# Designing a nanobody against a bacterial DUF4194 protein

The target is a bacterial DUF4194 domain-containing protein: MNYPTKHYEIVQNLLNGKFILHKDEIFDIVSGNYDFYKMFFKKSFKYDLIKTSEVIYLASDNTSEKFSRNLMLVLAILVDYINLQGKDIYEELYKSYKISEIESIIKNSSYKSVCRNIVIEQLFKNDCQKRNIINYNSEYDTFQFTSAINVFLEQAKDISKMNYIEEEEGQKELI

The starting nanobody, numbered sequentially along its chain, is: DVQLQASGGGSVQAGGSLRLSCVASQNIVNKYLMGWYRQVPGSQRERVALITDGFTHYAGSVEGRFTISRDNAKNSIYLQMNNLKPEDSAVYYCRARYQDDYWGQGTQVTVSS

A model of the two together, with the target as the first chain:
Amino acid sequence: MNYPTKHYEIVQNLLNGKFILHKDEIFDIVSGNYDFYKMFFKKSFKYDLIKTSEVIYLASDNTSEKFSRNLMLVLAILVDYINLQGKDIYEELYKSYKISEIESIIKNSSYKSVCRNIVIEQLFKNDCQKRNIINYNSEYDTFQFTSAINVFLEQAKDISKMNYIEEEEGQKELI
Amino acid sequence: DVQLQASGGGSVQAGGSLRLSCVASQNIVNKYLMGWYRQVPGSQRERVALITDGFTHYAGSVEGRFTISRDNAKNSIYLQMNNLKPEDSAVYYCRARYQDDYWGQGTQVTVSS
């Protein structure tokens, strides 16, 4: 029985919570051995291997972790901000940001209270960076989202369109 | 202040290939969202491809045929265009975007039937 090339690197990256991006050398290796890795992680760890056209990552049924909820809330605010400015989501979301720009967008939004307990710097520089959801550039003190953010983007768009845009500060649902 | 120099355009028969290059006058490719756009006379400029270190995006009409890439050391981006079609004929522009927004002068691509 032969393990795929770079098996150690693949297992370590995925178990550390990293998203494998389409541009990564190991993306094609995992894709070409998808049935093996799907079974390997399901049987060995009870984790589900998820593959899209852009990324590969692990999920667990017990993923009620605070990180995913917090990221999706912040992302929904950012998507709402971009849409209200009439800008294209691909051109605006994937540009470089400073952490302070995200903080300012949240602070100036109608939804800032939803995020009051979220430490934005920790969310991005610790949680997103270790998962390969952002690339941080220390020379400019900026970050860029990777394609991994697309895993969260569709639900964030739904939240932005349906729940936030027509609501005012904690008010009841309109008839 | 930032200058973008696009090159590599030309004439090719349908099914052919071309490679476009865009060189920036400053070291910005690793900070800015870089992209290729194209424009046919009488139409609005359309997005063809975008790239950062961890993200690429293609217009549906070119996906699978075009590949955007970058070389940070040369402060450059590229567009490899394969299996070209007459409808790909346009002036191609590179763009660098952060809070500011820079466009190259464009390079003509012409694909004959």

All structures and binding outcomes here are computed, and none has been checked by experiment.

1. With the starting design as the baseline, T52N/D53W raises predicted affinity. Both positions are in the binder's CDR2. T52 only rests against the target's Q144, whereas the amide of N52 keeps that contact and hydrogen bonds to the backbone of target Y94 and F145. W53 gives up the aspartate's hydrogen bond to target N135, but lies against L21, N135 and T146, and its backbone bonds to Q144. Either replacement could account for the gain, and both carry forward.

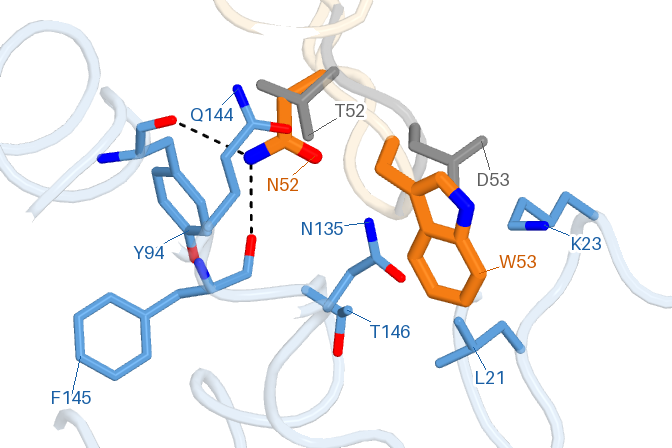
T52N/D53W near target L21, Y94, N135, Q144, F145 and T146, with old side chains in gray, new ones in orange and target residues in blue. Throughout, dashed lines are the polar contacts of just the one model drawn; only those that persist from model to model count as bonds in the text.

2. G54L gives what is probably a much worse binder, according to the prediction. The backbone of this CDR2 glycine hydrogen bonds to target S147, including a direct link between the main chains. With leucine, the nanobody has no reliable modelled placement. Such a close approach may leave little room for a side chain, or require a loop shape that glycine adopts most easily.

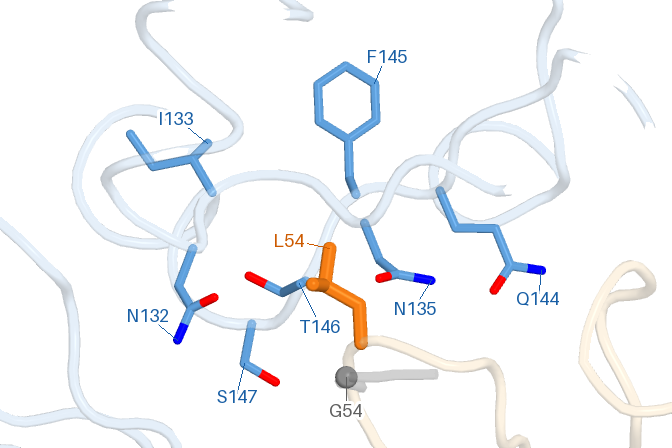
G54L laid onto the earlier design's pose, near target N135, F145, T146 and S147.

3. For L33T, predicted affinity shows a large decline from the best design so far. L33, in CDR1, nestles against target E91, Y94 and K95, and the threonine variant cannot be positioned with confidence. Leucine can cover both an aromatic ring and the carbon stems of charged residues, a job for which threonine is probably too short and polar.

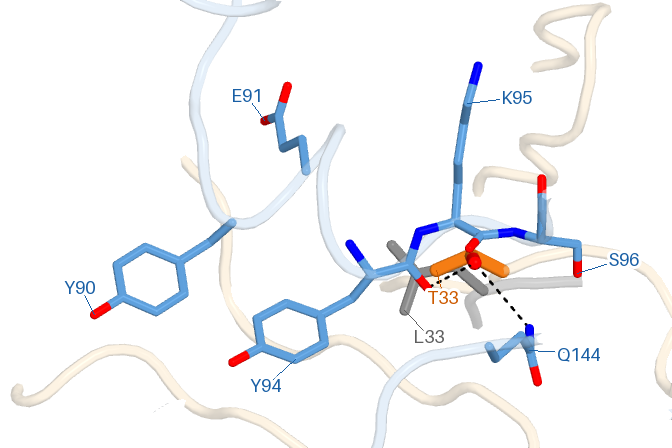
L33T with target E91, Y94 and K95.

4. Measured against the best design so far, N30F/Y32F sharply lowers predicted affinity. These CDR1 residues only graze the target, N30 at N137 and Q144, and Y32 at S96 and Q144. The phenylalanines are just as peripheral, with F30 brushing only N137. Such small contact changes do not explain so large a loss.

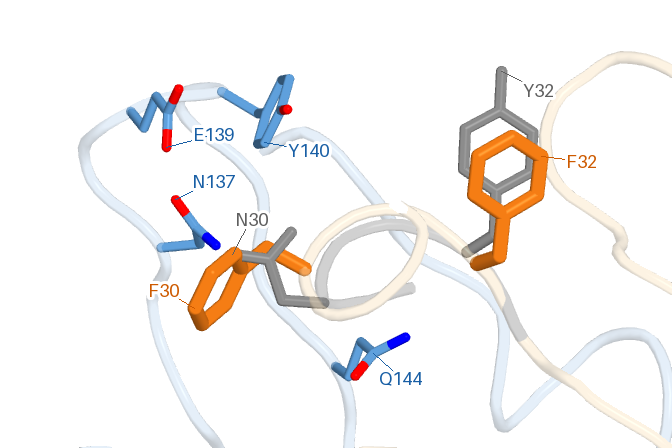
N30F/Y32F with target N137, Y140 and Q144.

5. N52R/G54L is predicted to be a far worse binder. No dependable pose emerges, so the CDR2 hydrogen bonds from N52 to target Y94 and F145, and from G54 to S147, have no clear counterparts. Arginine may be too long for the asparagine's place, but G54L is already very damaging alone, so this design says little about N52R.

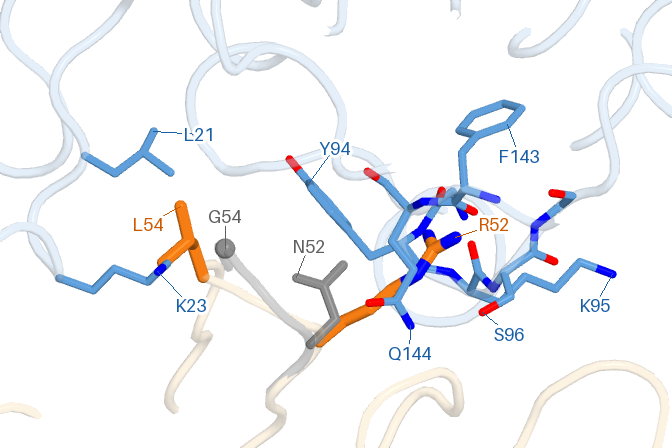
N52R/G54L laid onto the earlier design's pose, near target Y94, K95, S96 and Q144.

6. The predicted affinity of L33N/R97E falls far below that of the best design so far. The pair removes the leucine covering target E91, Y94 and K95, and reverses the charge of a CDR3 arginine that forms a salt bridge with target E92. The resulting complex is too uncertain to read. A polar residue at 33 and an acid near E91 and E92 are both plausible liabilities, though their effects cannot be separated.

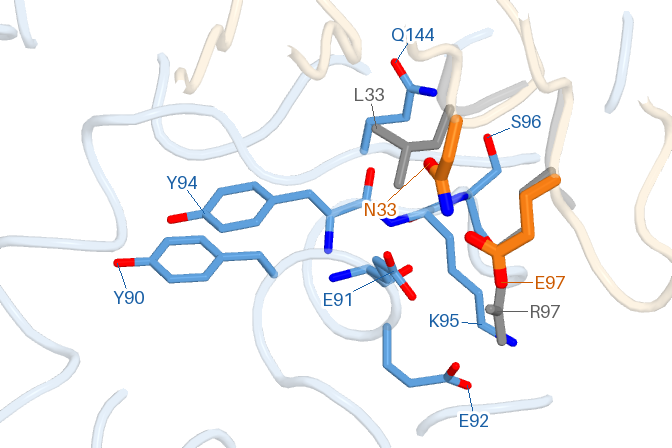
L33N/R97E laid onto the earlier design's pose, near target E91, E92, Y94 and K95.

7. Relative to the best design so far, Y32L/T56S lowers predicted affinity. In CDR1, L32 skims target S96 and Q144 much as the tyrosine does, while S56 in CDR2 loses the threonine's faint contact with target E54 and S147. Elsewhere, binder R97 gains a hydrogen bond to the backbone of target E91, but binder Y98 comes away from S96 and T142. The cost may therefore be indirect, through a shift in CDR3.

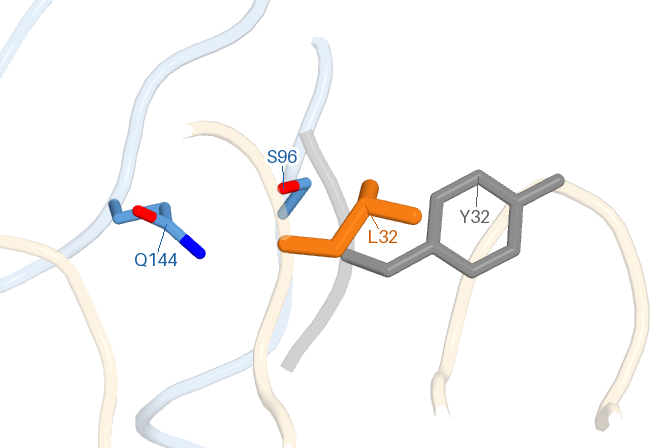
Y32L with target S96 and Q144.

8. F55W is probably a better binder, going by the prediction. The CDR2 phenylalanine lies against target Y90 and Y94, both in a helix. Tryptophan keeps those aromatic partners and extends to T146 and S147. Since this is the only replacement, the gain belongs to it, most likely because the larger ring covers more surface. W55 carries forward.

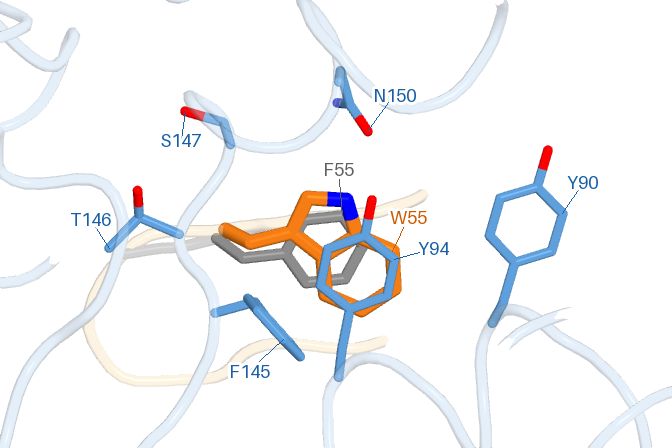
F55W with target Y90, Y94, T146 and S147.

9. G54N/Y98Q brings a steep decline in predicted affinity from the best design so far. It replaces the CDR2 glycine that bonds to target S147 and the CDR3 tyrosine that leans on S96 and T142, and the nanobody no longer settles into a trustworthy pose. The result fits a need for glycine at 54, although losing the aromatic ring at 98 may also contribute.

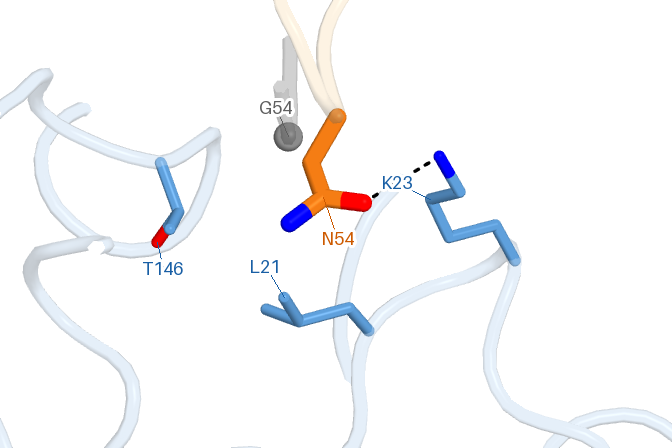
G54N with target L21, K23 and T146.

10. With the best design so far as the baseline, W53D/R97M greatly lowers predicted affinity. Restoring aspartate in CDR2 removes the ring that covers target L21, N135 and T146, while methionine in CDR3 cannot make the arginine's salt bridge to E92. The variant's placement is uncertain. Loss of the tryptophan's packing is a reasonable suspect, but this pair does not isolate it.

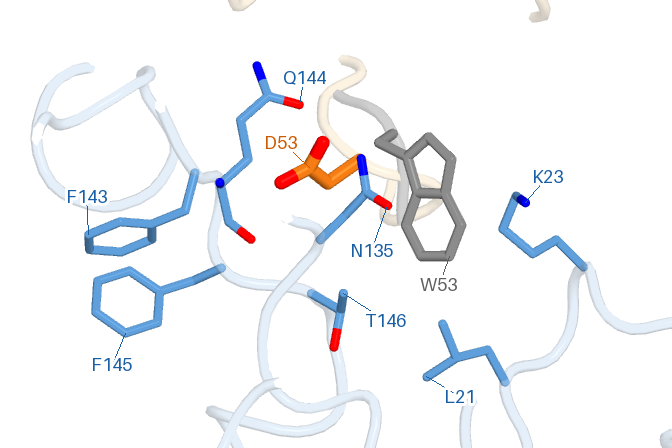
W53D laid onto the earlier design's pose, near target L21, N135, Q144 and T146.

11. K31L/R97I is expected to be a better binder. In CDR1, L31 keeps the backbone hydrogen bond to target S96, loses the one to Q144, and packs against T142 as well as Y140. In CDR3, R97 bonds to target E92 and the backbone of E91, but also sits near the positive charges of target K87 and K95. I97 simply rests against E91. Relief of that repulsion and added nonpolar contact may outweigh the lost bonds, though neither replacement can be credited alone. Both carry forward.

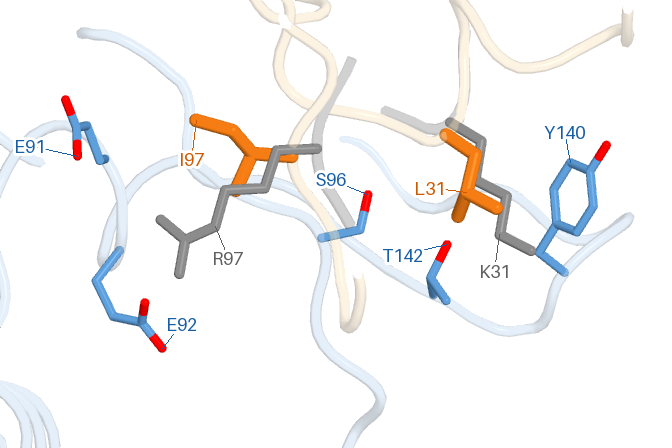
K31L/R97I with target E91, E92, S96, Y140 and T142.

12. For G54S/W55T, predicted affinity drops far below the best design so far. S54 touches target K23 and hydrogen bonds to N135, but lacks the glycine's main-chain link to S147. T55 contacts target Y94 and S147, bonding to the latter's backbone, yet misses Y90 and T146. Binder W53 also leaves L21 and T146, and framework R47 loses its salt bridge to target E91, although binder Y98 regains T142. The new hydrogen bonds seem to be poor compensation for a displaced CDR2 and reduced aromatic packing.

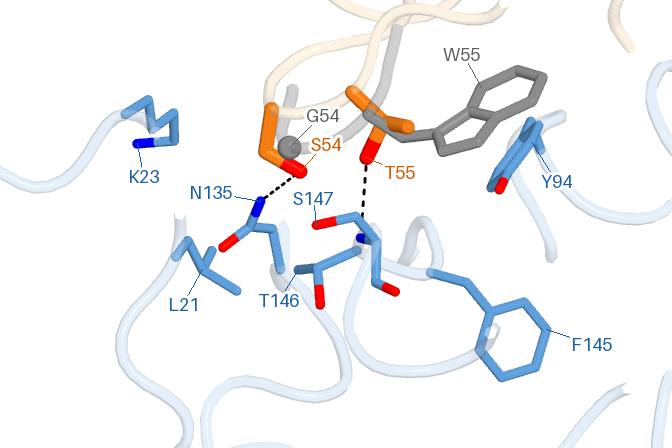
G54S/W55T with target K23, Y94, N135, T146 and S147.

13. Compared with the best design so far, N27V/W55K strongly lowers predicted affinity. N27 in CDR1 bonds through its backbone to target Y140, and W55 spans Y90, Y94, T146 and S147. The variant yields no convincing complex. Valine could in principle keep a backbone bond, so suspicion falls more on exchanging a broad ring for a flexible, charged lysine, but that remains an inference.

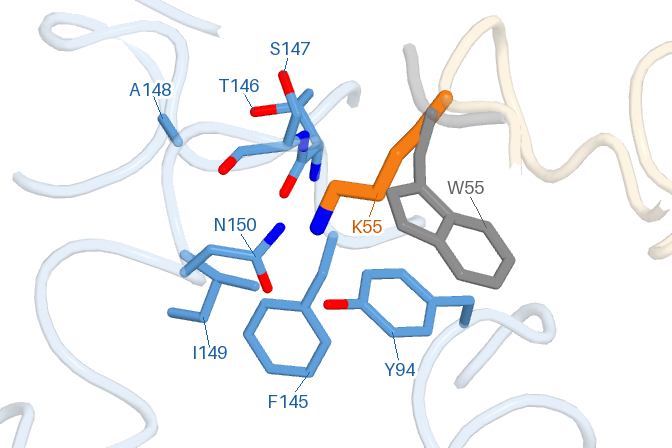
W55K laid onto the earlier design's pose, near target Y94, T146, S147 and N150.

14. L50M/W53P is probably a worse binder by the same prediction. Both CDR2 contacts loosen: M50 only brushes target Y90, where leucine packs against it, and P53 merely grazes K23, N135 and Q144. The tryptophan's packing on target L21 and T146 disappears, as does its backbone bond to Q144. Proline has neither a large ring surface nor a backbone NH, which may explain part of the loss.

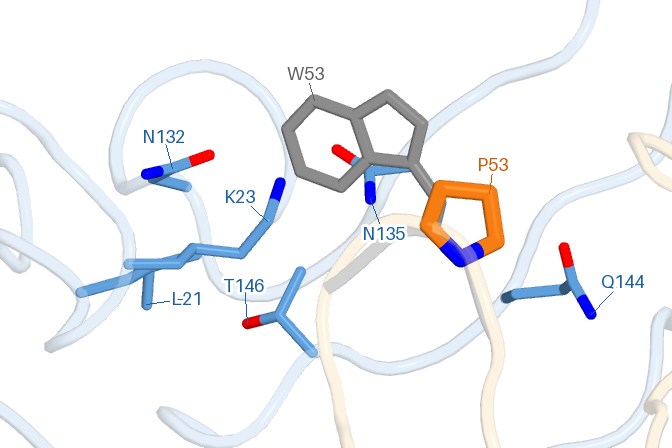
L50M/W53P, showing W53P with target L21, K23, N135, Q144 and T146.

15. R95Y shows a decline in predicted affinity from the best design so far. This CDR3 arginine forms a salt bridge with target E91, which tyrosine can only rest against. Binder I97 also loses contact with E91, and binder Q99 loses its hydrogen bond to target E101. Unlike position 97, this position appears to need its positive charge, perhaps to hold the rest of the loop in place too.

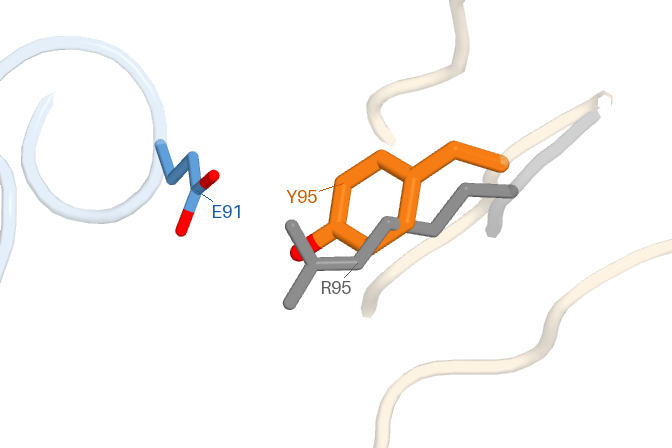
R95Y with target E91.

16. Set against the best design so far, N52T lowers predicted affinity by a large margin. The original CDR2 threonine still touches target Q144, but the hydrogen bonds to the backbone of Y94 and F145 vanish, along with the bond from binder W53's backbone to Q144. This reversal isolates the value of N52 in the current design. Its amide apparently reaches partners that a shorter hydroxyl cannot, and may help seat the neighboring tryptophan.

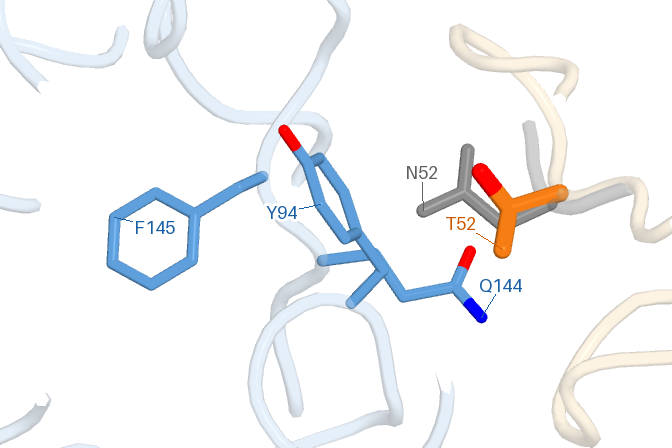
N52T with target Y94, Q144 and F145.

17. L33R/N52L is likely to be a much worse binder in the modelling. Arginine introduces charge where CDR1 packs against target E91, Y94 and K95, and leucine removes the CDR2 amide that bonds to Y94 and F145. No reliable binding arrangement is found. Leucine is close to asparagine in size but cannot hydrogen bond through its side chain, so either replacement could be responsible.

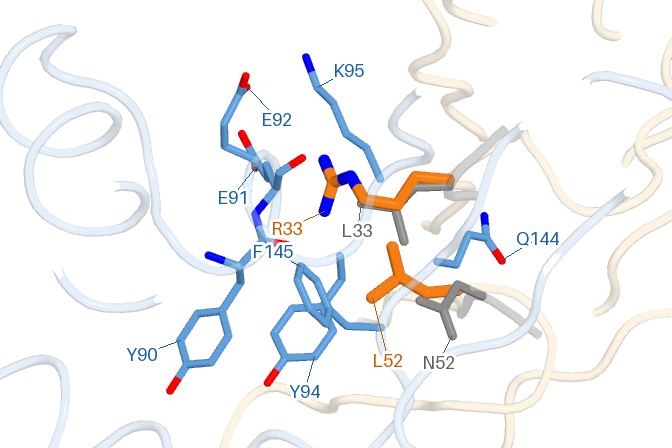
L33R/N52L laid onto the earlier design's pose, near target E91, Y94, K95, Q144 and F145.

The best design overall is design 11, which carries K31L/T52N/D53W/F55W/R97I. It has a confidently modelled interface and is predicted to bind far better than the start.

Its sequence is: DVQLQASGGGSVQAGGSLRLSCVASQNIVNLYLMGWYRQVPGSQRERVALINWGWTHYAGSVEGRFTISRDNAKNSIYLQMNNLKPEDSAVYYCRAIYQDDYWGQGTQVTVSS

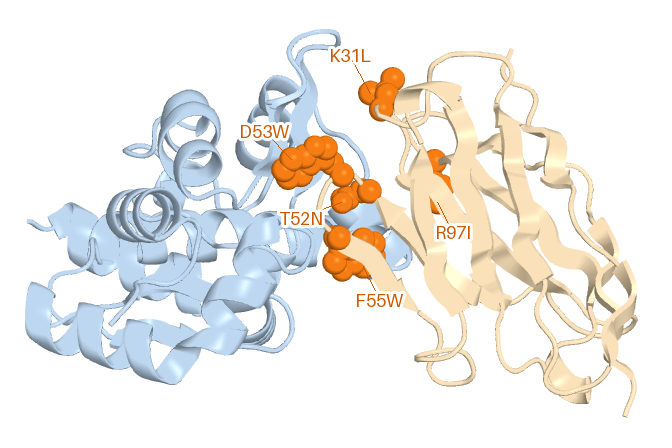
The whole final complex, with the target in pale blue, the binder in pale orange and side chains that differ from the start as orange spheres.

The predictions favor a binder whose CDR2 fits closely between the target's Y90 and Y94 and its stretch from Q144 to S147. That means asparagine at binder position 52 to bond to the target's backbone, glycine at 54 to approach S147, and tryptophan at 55 to cover the tyrosines. Tryptophan at 53, over target L21, N135 and T146, is also favored, though it is never changed alone.

Around target E91, the predictions favor leucine at binder position 33 and arginine at 95. Framework Y37 and R47 add polar contacts there and remain untested. The nonpolar pair L31 and I97 is preferred to the original lysine and arginine, with L31 against target Y140 and T142, and I97 avoiding a positive charge near target K87 and K95.

The changes to avoid, on these predictions, are adding a side chain at binder position 54, losing the amide at 52, shrinking the rings at 53 and 55, making 33 polar or charged, and removing the charge at 95. Even the lightly contacting positions 30, 32 and 56 call for care, since the designs that alter them are predicted to bind less well.